User: The target is a bacterial PqqD family protein, with the sequence MKFLNKYSSTSQLTKRQALTLIPVKNIESSEEILNSGVVVIRYPVTMRPWIAKWIQRFKEPSPQIGSRKLQLDSLGTEVWKMIDGKRSVRDIVDTFAETHQLEGREAEVAVTQFLRNLGKRGLIGLQG

The starting nanobody, numbered sequentially along its chain, is EVQLVESGGGLVQAGGSLRLSCVASGITFLSYNMAWYRQPPGNERDWVATILPSYTIYADSVKGRFTVSRDNAKNTLYLQMNSLEPEDTATYYCWDKNRKIWGQGTLVTVSS

Here is the predicted structure of the unmutated complex.
Amino acid sequence: MKFLNKYSSTSQLTKRQALTLIPVKNIESSEEILNSGVVVIRYPVTMRPWIAKWIQRFKEPSPQIGSRKLQLDSLGTEVWKMIDGKRSVRDIVDTFAETHQLEGREAEVAVTQFLRNLGKRGLIGLQG
Amino acid sequence: EVQLVESGGGLVQAGGSLRLSCVASGITFLSYNMAWYRQPPGNERDWVATILPSYTIYADSVKGRFTVSRDNAKNTLYLQMNSLEPEDTATYYCWDKNRKIWGQGTLVTVSS
Repeated sequence: MKFLNKYSSTSQLTKRQALTLIPVKNIESSEEILNSGVVVIRYPVTMRPWIAKWIQRFKEPSPQIGSRKLQLDSLGTEVWKMIDGKRSVRDIVDTFAETHQLEGREAEVAVTQFLRNLGKRGLIGLQG
Repeated sequence: EVQLVESGGGLVQAGGSLRLSCVASGITFLSYNMAWYRQPPGNERDWVATILPSYTIYADSVKGRFTVSRDNAKNTLYLQMNSLEPEDTATYYCWDKNRKIWGQGTLVTVSS
């Protein structure tokens, strides 16, 4: 099982290889749909070890385990809703292209740019 | 008769900015699905950006530097080009994706 880390490890996959993988949402994330129809993702943030070590030095009884929100735009909301743990990236690209009457390159750029950004944040991984 | 006419091209120094316009005539409303393409000298047309009702999609080479917008009251599509580089030198075309018509093109030359 291959996971996208936000760091350099995902740069080893070709774009063609990544298209066959299946994106999955981070199970620790949650989502809220605003009245505008836009999705907001809430997810936990893991402290970097040096920050956690610094907080422990002050002997605070509860080091802060933070959470963050990411508000998606309309494109991100639509793609996010297609991530079901069953569709490959290629399936999502093809569906997006058909829905919007886009050529393959336009749809591929839109979908892969969004998925890459989510992967960098740890909000999704790719499964084979 | 539906026509697309681009304007706003010209000579600009690297790092400069230009705003292109694409005015549609012969129709009462711009198509929802419009795009910008460019053709560098001696090369094939290359996709720049696509505007849909709810989003705009940019090629990686221009993302962050170029912005597409529209003014439906004026039947006009815009391309704001910032941080121009010599590689941006091309004839720029607007494309109506629904009607499948090209504009005439406007030449942008970026000198270094």

Reply: All structures and binding outcomes here are computational estimates, and none has been measured.

User: Nanobody Thr50 in CDR2 hydrogen-bonds to and packs against target Glu106, while Tyr58 grazes target Val109 and Gln113. What do Thr50Gln and Tyr58Gln do together?

Reply: Predicted affinity is far lower, and no reliable binding pose emerges. Glutamine may be too long to reproduce threonine's hydrogen bond, though either mutation could be responsible. The starting design remains the template.

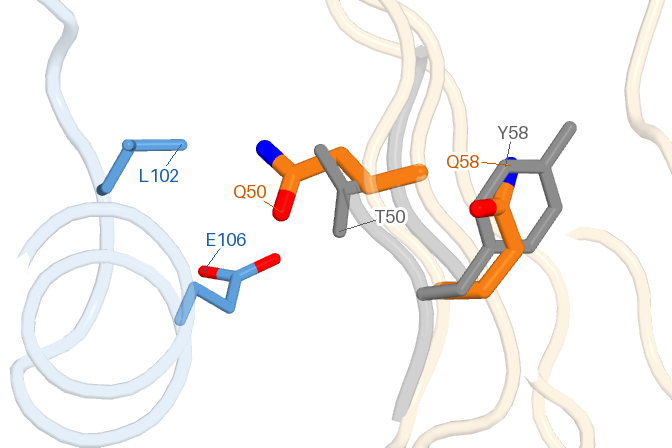
Thr50Gln and Tyr58Gln are overlaid on the template's pose near target Leu102 and Glu106, with old side chains gray, new ones orange and target residues blue. Here and below, any dashes link polar atoms that lie close in one sampled model; only those that persist from model to model count as bonds in the text.

User: Tyr55, also in CDR2, rests against target Ser74, Leu75, Phe96 and His100, with hydrogen bonds to Glu78 and His100. What about Tyr55Phe?

Reply: The modelled interface improves greatly. Phe55 gives up the hydrogen bonds but still packs on target Leu75, Phe96 and His100, and the backbone of nanobody Ser54 now bonds to target Ser74. This largely hydrophobic patch seems to prefer a ring without the hydroxyl. The variant becomes the template.

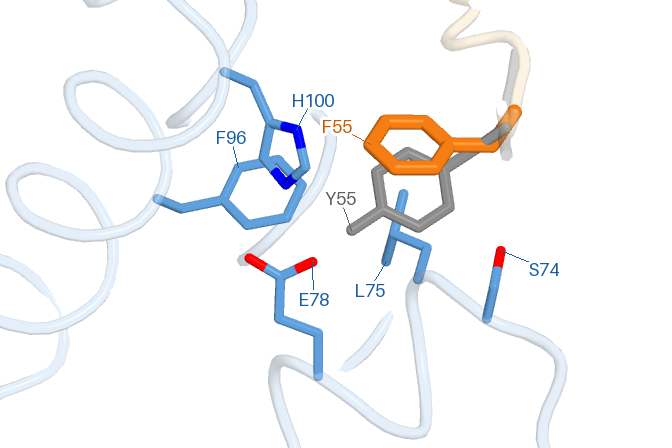
Tyr55Phe is shown with target Ser74, Leu75, Glu78, Phe96 and His100.

User: Nearby in CDR2, Leu52 contacts target His100 and Leu102. Suppose Leu52Phe is paired with Phe55Thr, replacing the ring on that patch.

Reply: Predicted affinity falls sharply, leaving no trustworthy pose. Threonine probably covers too little of the patch and phenylalanine may crowd position 52, but their effects cannot be separated.

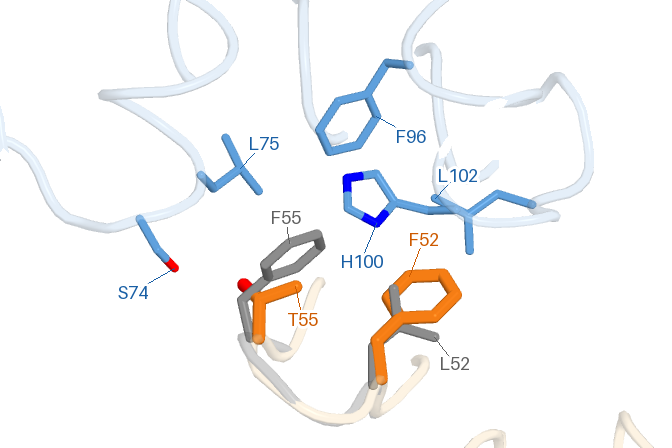
Leu52Phe and Phe55Thr are overlaid on the template's pose beside target Leu75, Phe96, His100 and Leu102.

User: Lys97 in CDR3 forms a salt bridge with target Glu106. How does Lys97Asn fare with Phe55Tyr, which returns the hydroxyl to the ring against target Leu75 and Phe96?

Reply: The modelled interface deteriorates badly, and the nanobody cannot be placed with confidence. Tyr55 is already known to be less favorable, but the starting design does dock with it, so losing the positive charge at 97 probably adds to the damage.

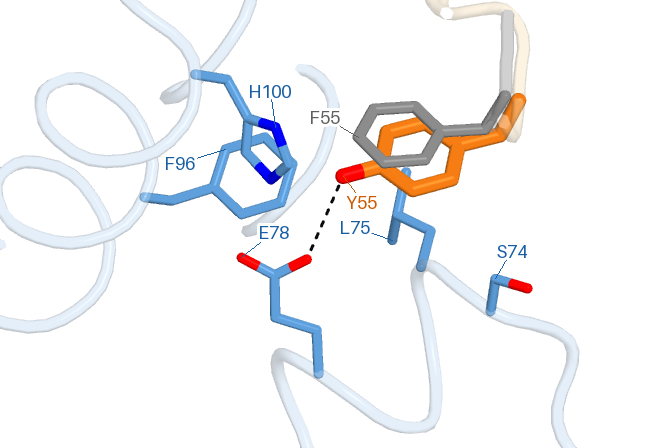
Phe55Tyr is shown among target Ser74, Leu75, Glu78, Phe96 and His100.

User: And the same Phe55Tyr with Thr50Val, at the residue that hydrogen-bonds to target Glu106?

Reply: Predicted affinity is again much lower, with no dependable pose. Valine is about the size of threonine but cannot donate a side-chain hydrogen bond to a carboxylate. That suggests the Thr50 hydroxyl matters, although Tyr55 likely shares the blame.

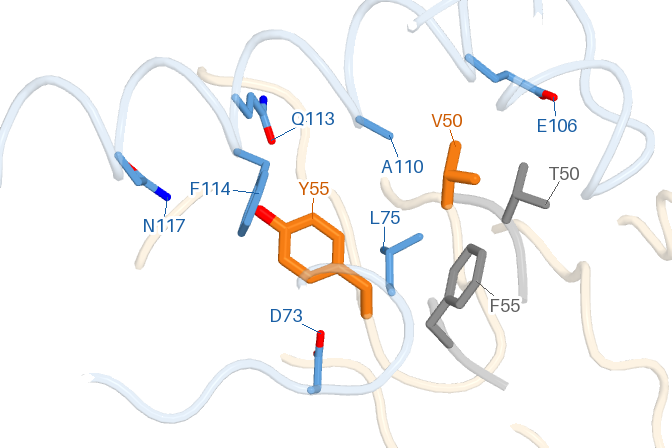
Thr50Val and Phe55Tyr are shown with target residues including Leu75, Glu106, Ala110 and Phe114.

User: What if Thr50Lys alone puts a positive charge where threonine meets target Glu106?

Reply: The modelled interface deteriorates severely, and no convincing pose is found. Complementary charge is not enough, perhaps because the spot has room only for a short side chain.

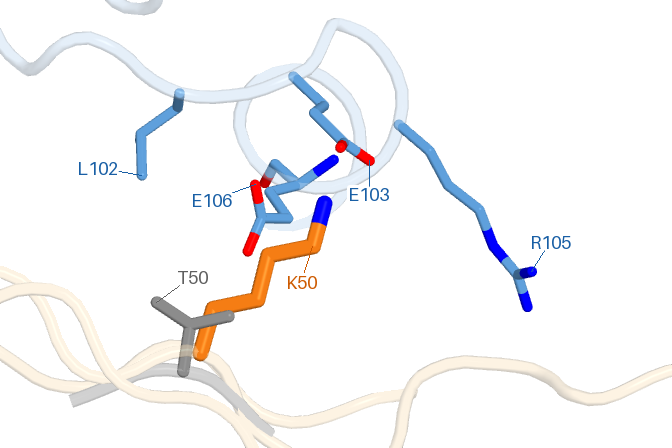
Thr50Lys is overlaid on the template's pose near target Leu102, Glu103, Arg105 and Glu106.

User: In the template, Phe55 lies on target Leu75, Phe96 and His100, and the Tyr58 backbone bonds to target Gln113. What comes of Phe55Trp with Tyr58Leu?

Reply: Predicted affinity is higher, making this the new template. Trp55 hydrogen-bonds to target Asp73 and packs on Leu75, Gly76, Phe96, Ala110 and Phe114, while Leu58 only brushes Val109. Nanobody Leu52 gains contact with target Leu75 and Phe96, although hydrogen bonds to target Ser74 and Gln113 are lost. The larger indole plausibly fills the hydrophobic pocket better, but a contribution from Leu58 cannot be excluded.

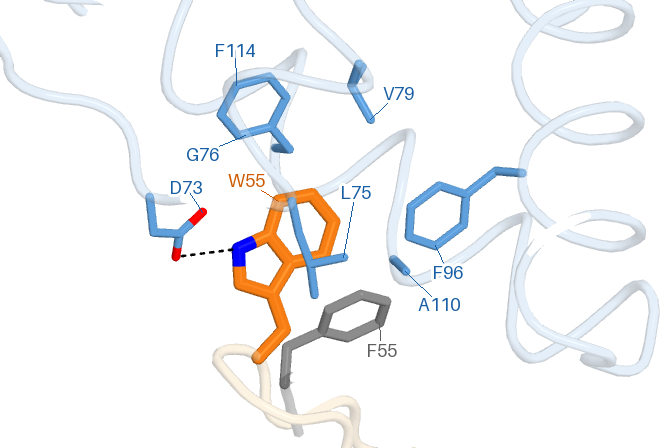
Phe55Trp is shown with target Asp73, Leu75, Gly76, Val79, Phe96, Ala110 and Phe114.

User: With Trp55 reaching from target Asp73 to Phe114, what does Trp55Tyr do?

Reply: It makes the modelled interface deteriorate markedly. Tyr55 bonds to target Glu78 and the Ser74 backbone and packs on Ser74, Leu75, Phe96 and His100, but no longer reaches Gly76, Ala110 or Phe114. Nanobody Leu52 also loses its packing on target Leu75 and Phe96. Filling the pocket appears to count for more than the new hydrogen bonds.

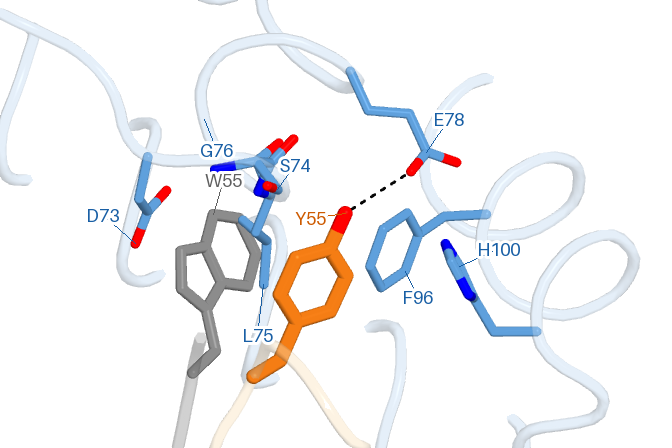
Trp55Tyr is shown with target residues including Asp73, Ser74, Leu75, Glu78 and Phe96.

User: Thr50 still hydrogen-bonds to target Glu106. How about Thr50Tyr?

Reply: Predicted affinity drops steeply, and the pose becomes uncertain. Tyrosine has a hydroxyl too, but carries it at the far end of a bulky ring, probably beyond where the bond needs it.

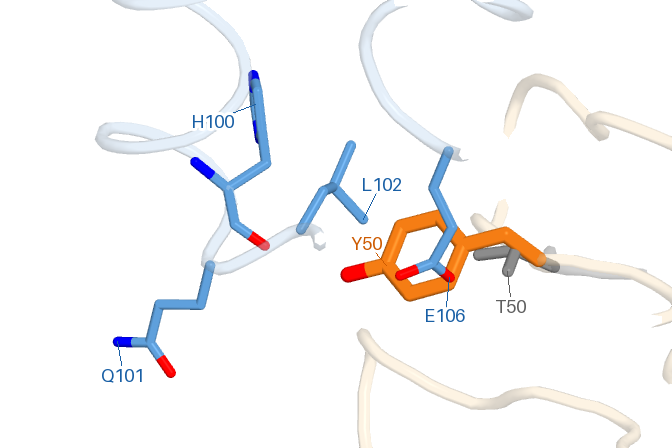
Thr50Tyr is overlaid on the template's pose near target His100, Gln101, Leu102 and Glu106.

User: In CDR3, Lys97 pairs with target Glu106 and packs on Leu102, while Asn98 skims target Gln101. What happens with Lys97Arg and Asn98Ile?

Reply: Predicted affinity is essentially unchanged, so the template stays. Arg97 preserves those contacts, packs on target Gln101 and bonds to its backbone, and Ile98 remains peripheral. Nanobody Tyr32 and Lys100 gain hydrogen bonds to target His100 and Gln101, respectively, while nanobody Leu52 loses contact with target Leu102. The extra bonds bring no net benefit.

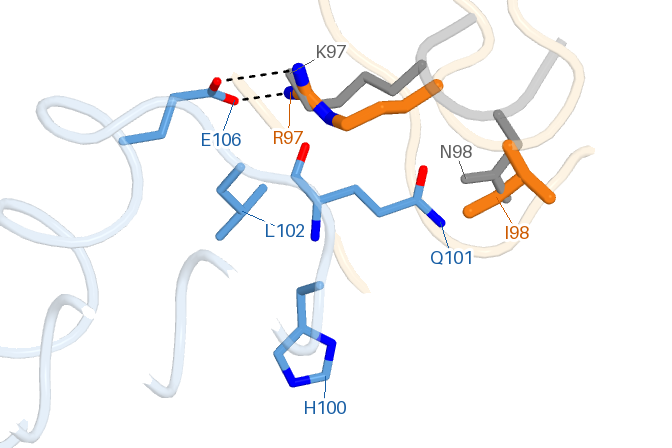
Lys97Arg and Asn98Ile are shown with target His100, Gln101, Leu102 and Glu106.

User: Thr28 in CDR1 has no lasting contact with the target. What if Thr28Pro accompanies Asn98Ile, at the edge of target Gln101?

Reply: The modelled interface holds steady. Pro28 stays clear of the target and Ile98 only grazes target Gln101, so both probably lie too far out to matter much.

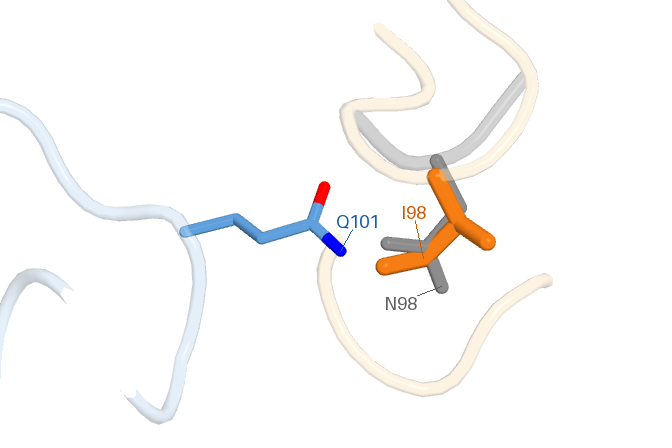
Asn98Ile is shown beside target Gln101.

User: And Lys97Arg by itself, at the residue touching target Leu102 and Glu106?

Reply: Predicted affinity stays about level, and the template keeps lysine. Arg97 retains the salt bridge and adds packing on target Gln101. Either long, positive side chain seems able to serve the glutamate.

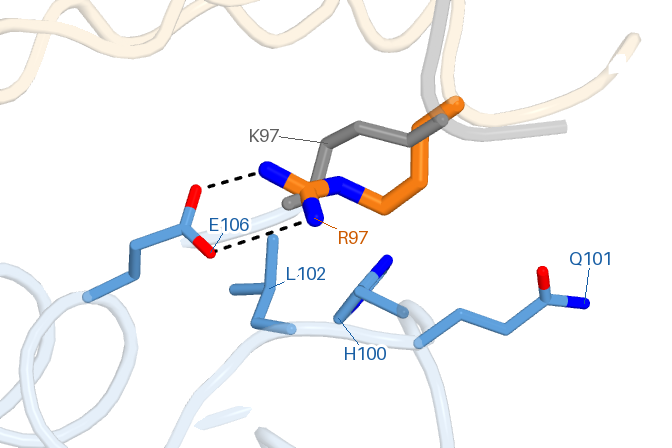
Lys97Arg is shown with target His100, Gln101, Leu102 and Glu106.

User: What does Thr50Trp do in place of the threonine bonded to target Glu106?

Reply: The modelled interface deteriorates drastically, with no credible pose. The indole can donate a hydrogen bond but is probably far too large. The substitutions at this position suggest a need for both small size and a well-placed donor.

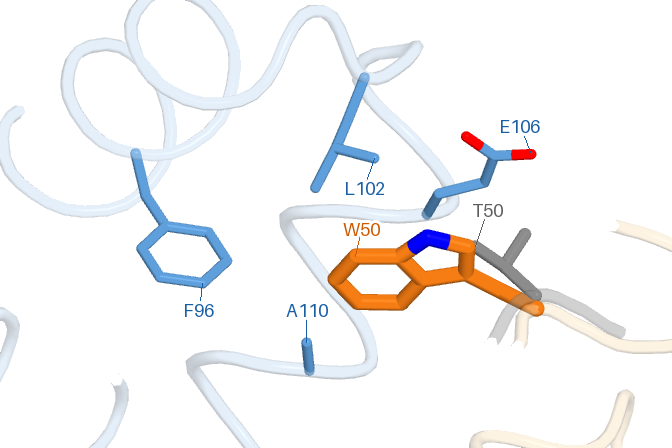
Thr50Trp is shown with target Phe96, Leu102, Glu106 and Ala110.

User: Leu52 now packs on target Leu75, Phe96 and Leu102, and Thr56 in CDR2 lightly touches target Gln113. How do Leu52Phe and Thr56Val fare?

Reply: Predicted affinity is lower. Phe52 keeps target Leu75 and Leu102 but loses Phe96, while Val56 stays marginal. A rigid ring may fit here less well than leucine, though this pair does not isolate that effect.

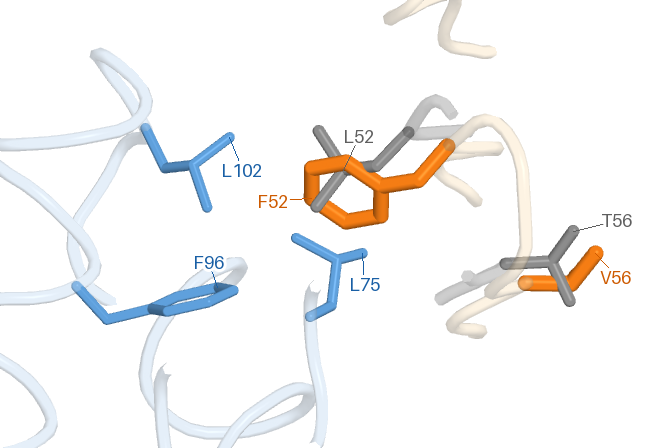
Leu52Phe and Thr56Val are shown with target Leu75, Phe96 and Leu102.

User: Consider Trp55Ser with Thr56Arg, changing the pocket residue and its neighbor at the fringe of target Gln113.

Reply: Predicted affinity is far lower, and no reliable pose remains. Serine would leave the hydrophobic pocket mostly empty, which is the likelier cause, although arginine may also contribute.

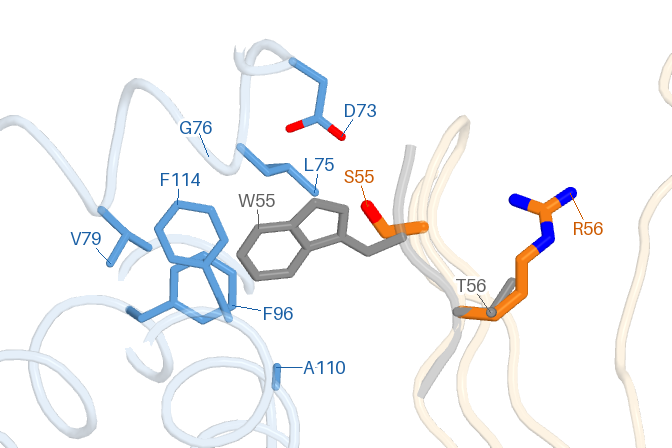
Trp55Ser and Thr56Arg are overlaid on the template's pose near target Asp73, Leu75, Phe96 and Phe114.

User: What about Leu52Val alone, where leucine meets target Leu75, Phe96 and Leu102?

Reply: The modelled interface deteriorates sharply, and the nanobody's placement is no longer convincing. Valine is hydrophobic but shorter and branched next to the backbone, so it probably cannot span these residues. Shape seems to matter as well as hydrophobicity.

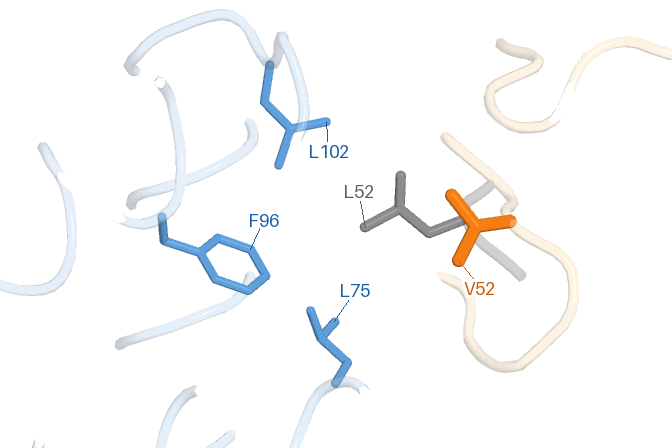
Leu52Val is shown with target Leu75, Phe96 and Leu102.

User: Pro53 in CDR2 makes no steady target contact, and Lys97 touches target Leu102 and Glu106. What do Pro53Gly and Lys97Arg give together?

Reply: Predicted affinity is higher, and this variant becomes the template. Gly53 also makes no steady contact, while Arg97 keeps the salt bridge and packs on target Gln101 instead of Leu102. Nanobody Tyr37 gains packing on target Glu103, Leu52 trades target Leu102 for His100, and the Thr56 backbone bonds to target Gln113. Since Lys97Arg alone is neutral, the gain points to Gly53 or to the combination. Direct contacts do not explain glycine's role, but it may let CDR2 settle more comfortably.

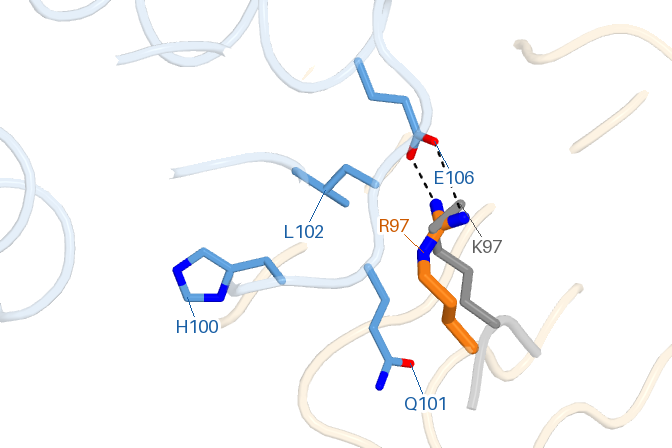
Lys97Arg is shown alongside target His100, Gln101, Leu102 and Glu106.

User: Tyr32 in CDR1 brushes target Ser74 and Leu75, and Thr56 has that backbone bond to target Gln113. What follows from Tyr32Asn and Thr56Glu?

Reply: The modelled interface is about as good as before, and the template is retained. Asn32 has no persistent contact, and Glu56 only skims target Gln113. Neither the tyrosine ring nor that backbone bond appears essential.

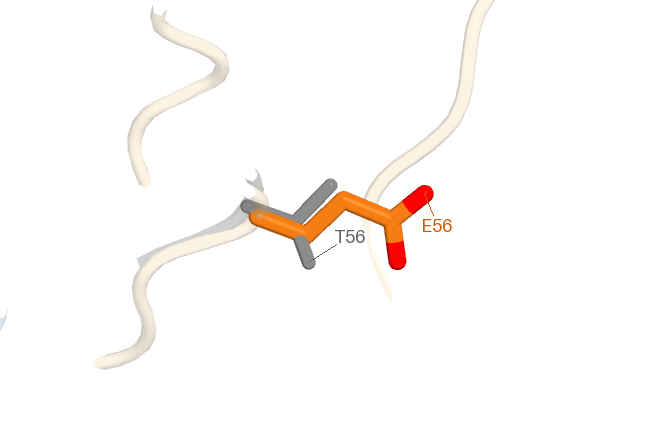
Thr56Glu is shown with no target residue close enough to be drawn.

User: Ile57 in CDR2 packs against target Val109 and Ala110. What does Ile57Gly do?

Reply: It lowers predicted affinity. Gly57 makes only faint contact with target Val109, presumably leaving this hydrophobic face of the helix uncovered.

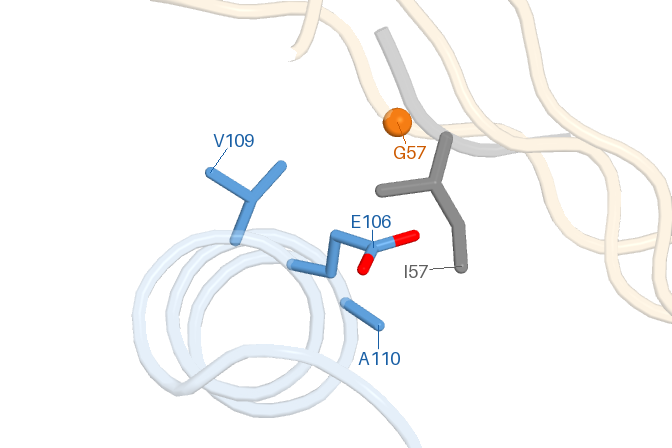
Ile57Gly is shown with target Glu106, Val109 and Ala110.

User: Which design is best overall, and what does this target want from a binder?

Reply: The best carries Pro53Gly, Tyr55Trp, Tyr58Leu and Lys97Arg, with a confidently modelled interface and far higher predicted affinity than the start. Its sequence is EVQLVESGGGLVQAGGSLRLSCVASGITFLSYNMAWYRQPPGNERDWVATILGSWTILADSVKGRFTVSRDNAKNTLYLQMNSLEPEDTATYYCWDRNRKIWGQGTLVTVSS

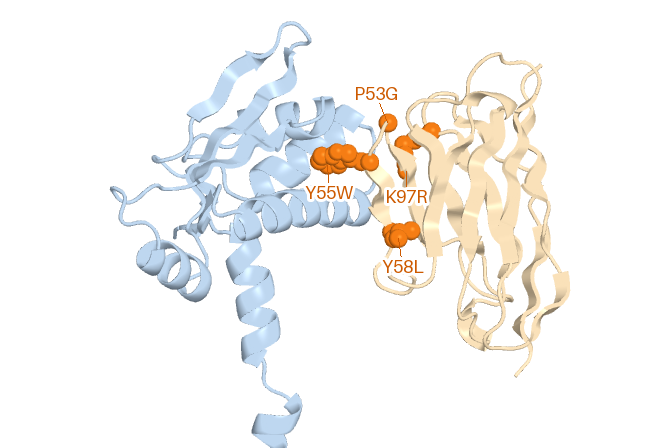
The final complex is shown with the target pale blue, the nanobody pale orange and the side chains that differ from the start as orange spheres.

The predictions favor a large aromatic residue at nanobody position 55. Tryptophan there fills the pocket lined by target Leu75, Gly76, Phe96, Ala110 and Phe114 and hydrogen-bonds to Asp73. Beside it, they favor leucine at 52 against target Leu75, Phe96 and His100, and a hydrophobic side chain such as isoleucine at 57 over target Val109 and Ala110. Target Glu106 is the polar anchor, best met by a small threonine at 50 and a lysine or arginine at 97.

Glycine at 53 and leucine at 58 belong to improved variants, though neither is tested alone. Framework contacts also support the model without being varied: nanobody Asp46 pairs with target Arg105, Trp47 packs on target Arg105, Glu106 and Val109, and Tyr37 bonds to target Glu103. Positions 28, 32, 56 and 98 tolerate at least some substitutions.

The predictions argue against enlarging Thr50 or removing its hydroxyl, putting tyrosine or a small polar residue at 55, shortening Leu52 or stripping the side chain from 57. A ring at 52 and loss of the charge at 97 also look unfavorable, though both appear only alongside other mutations.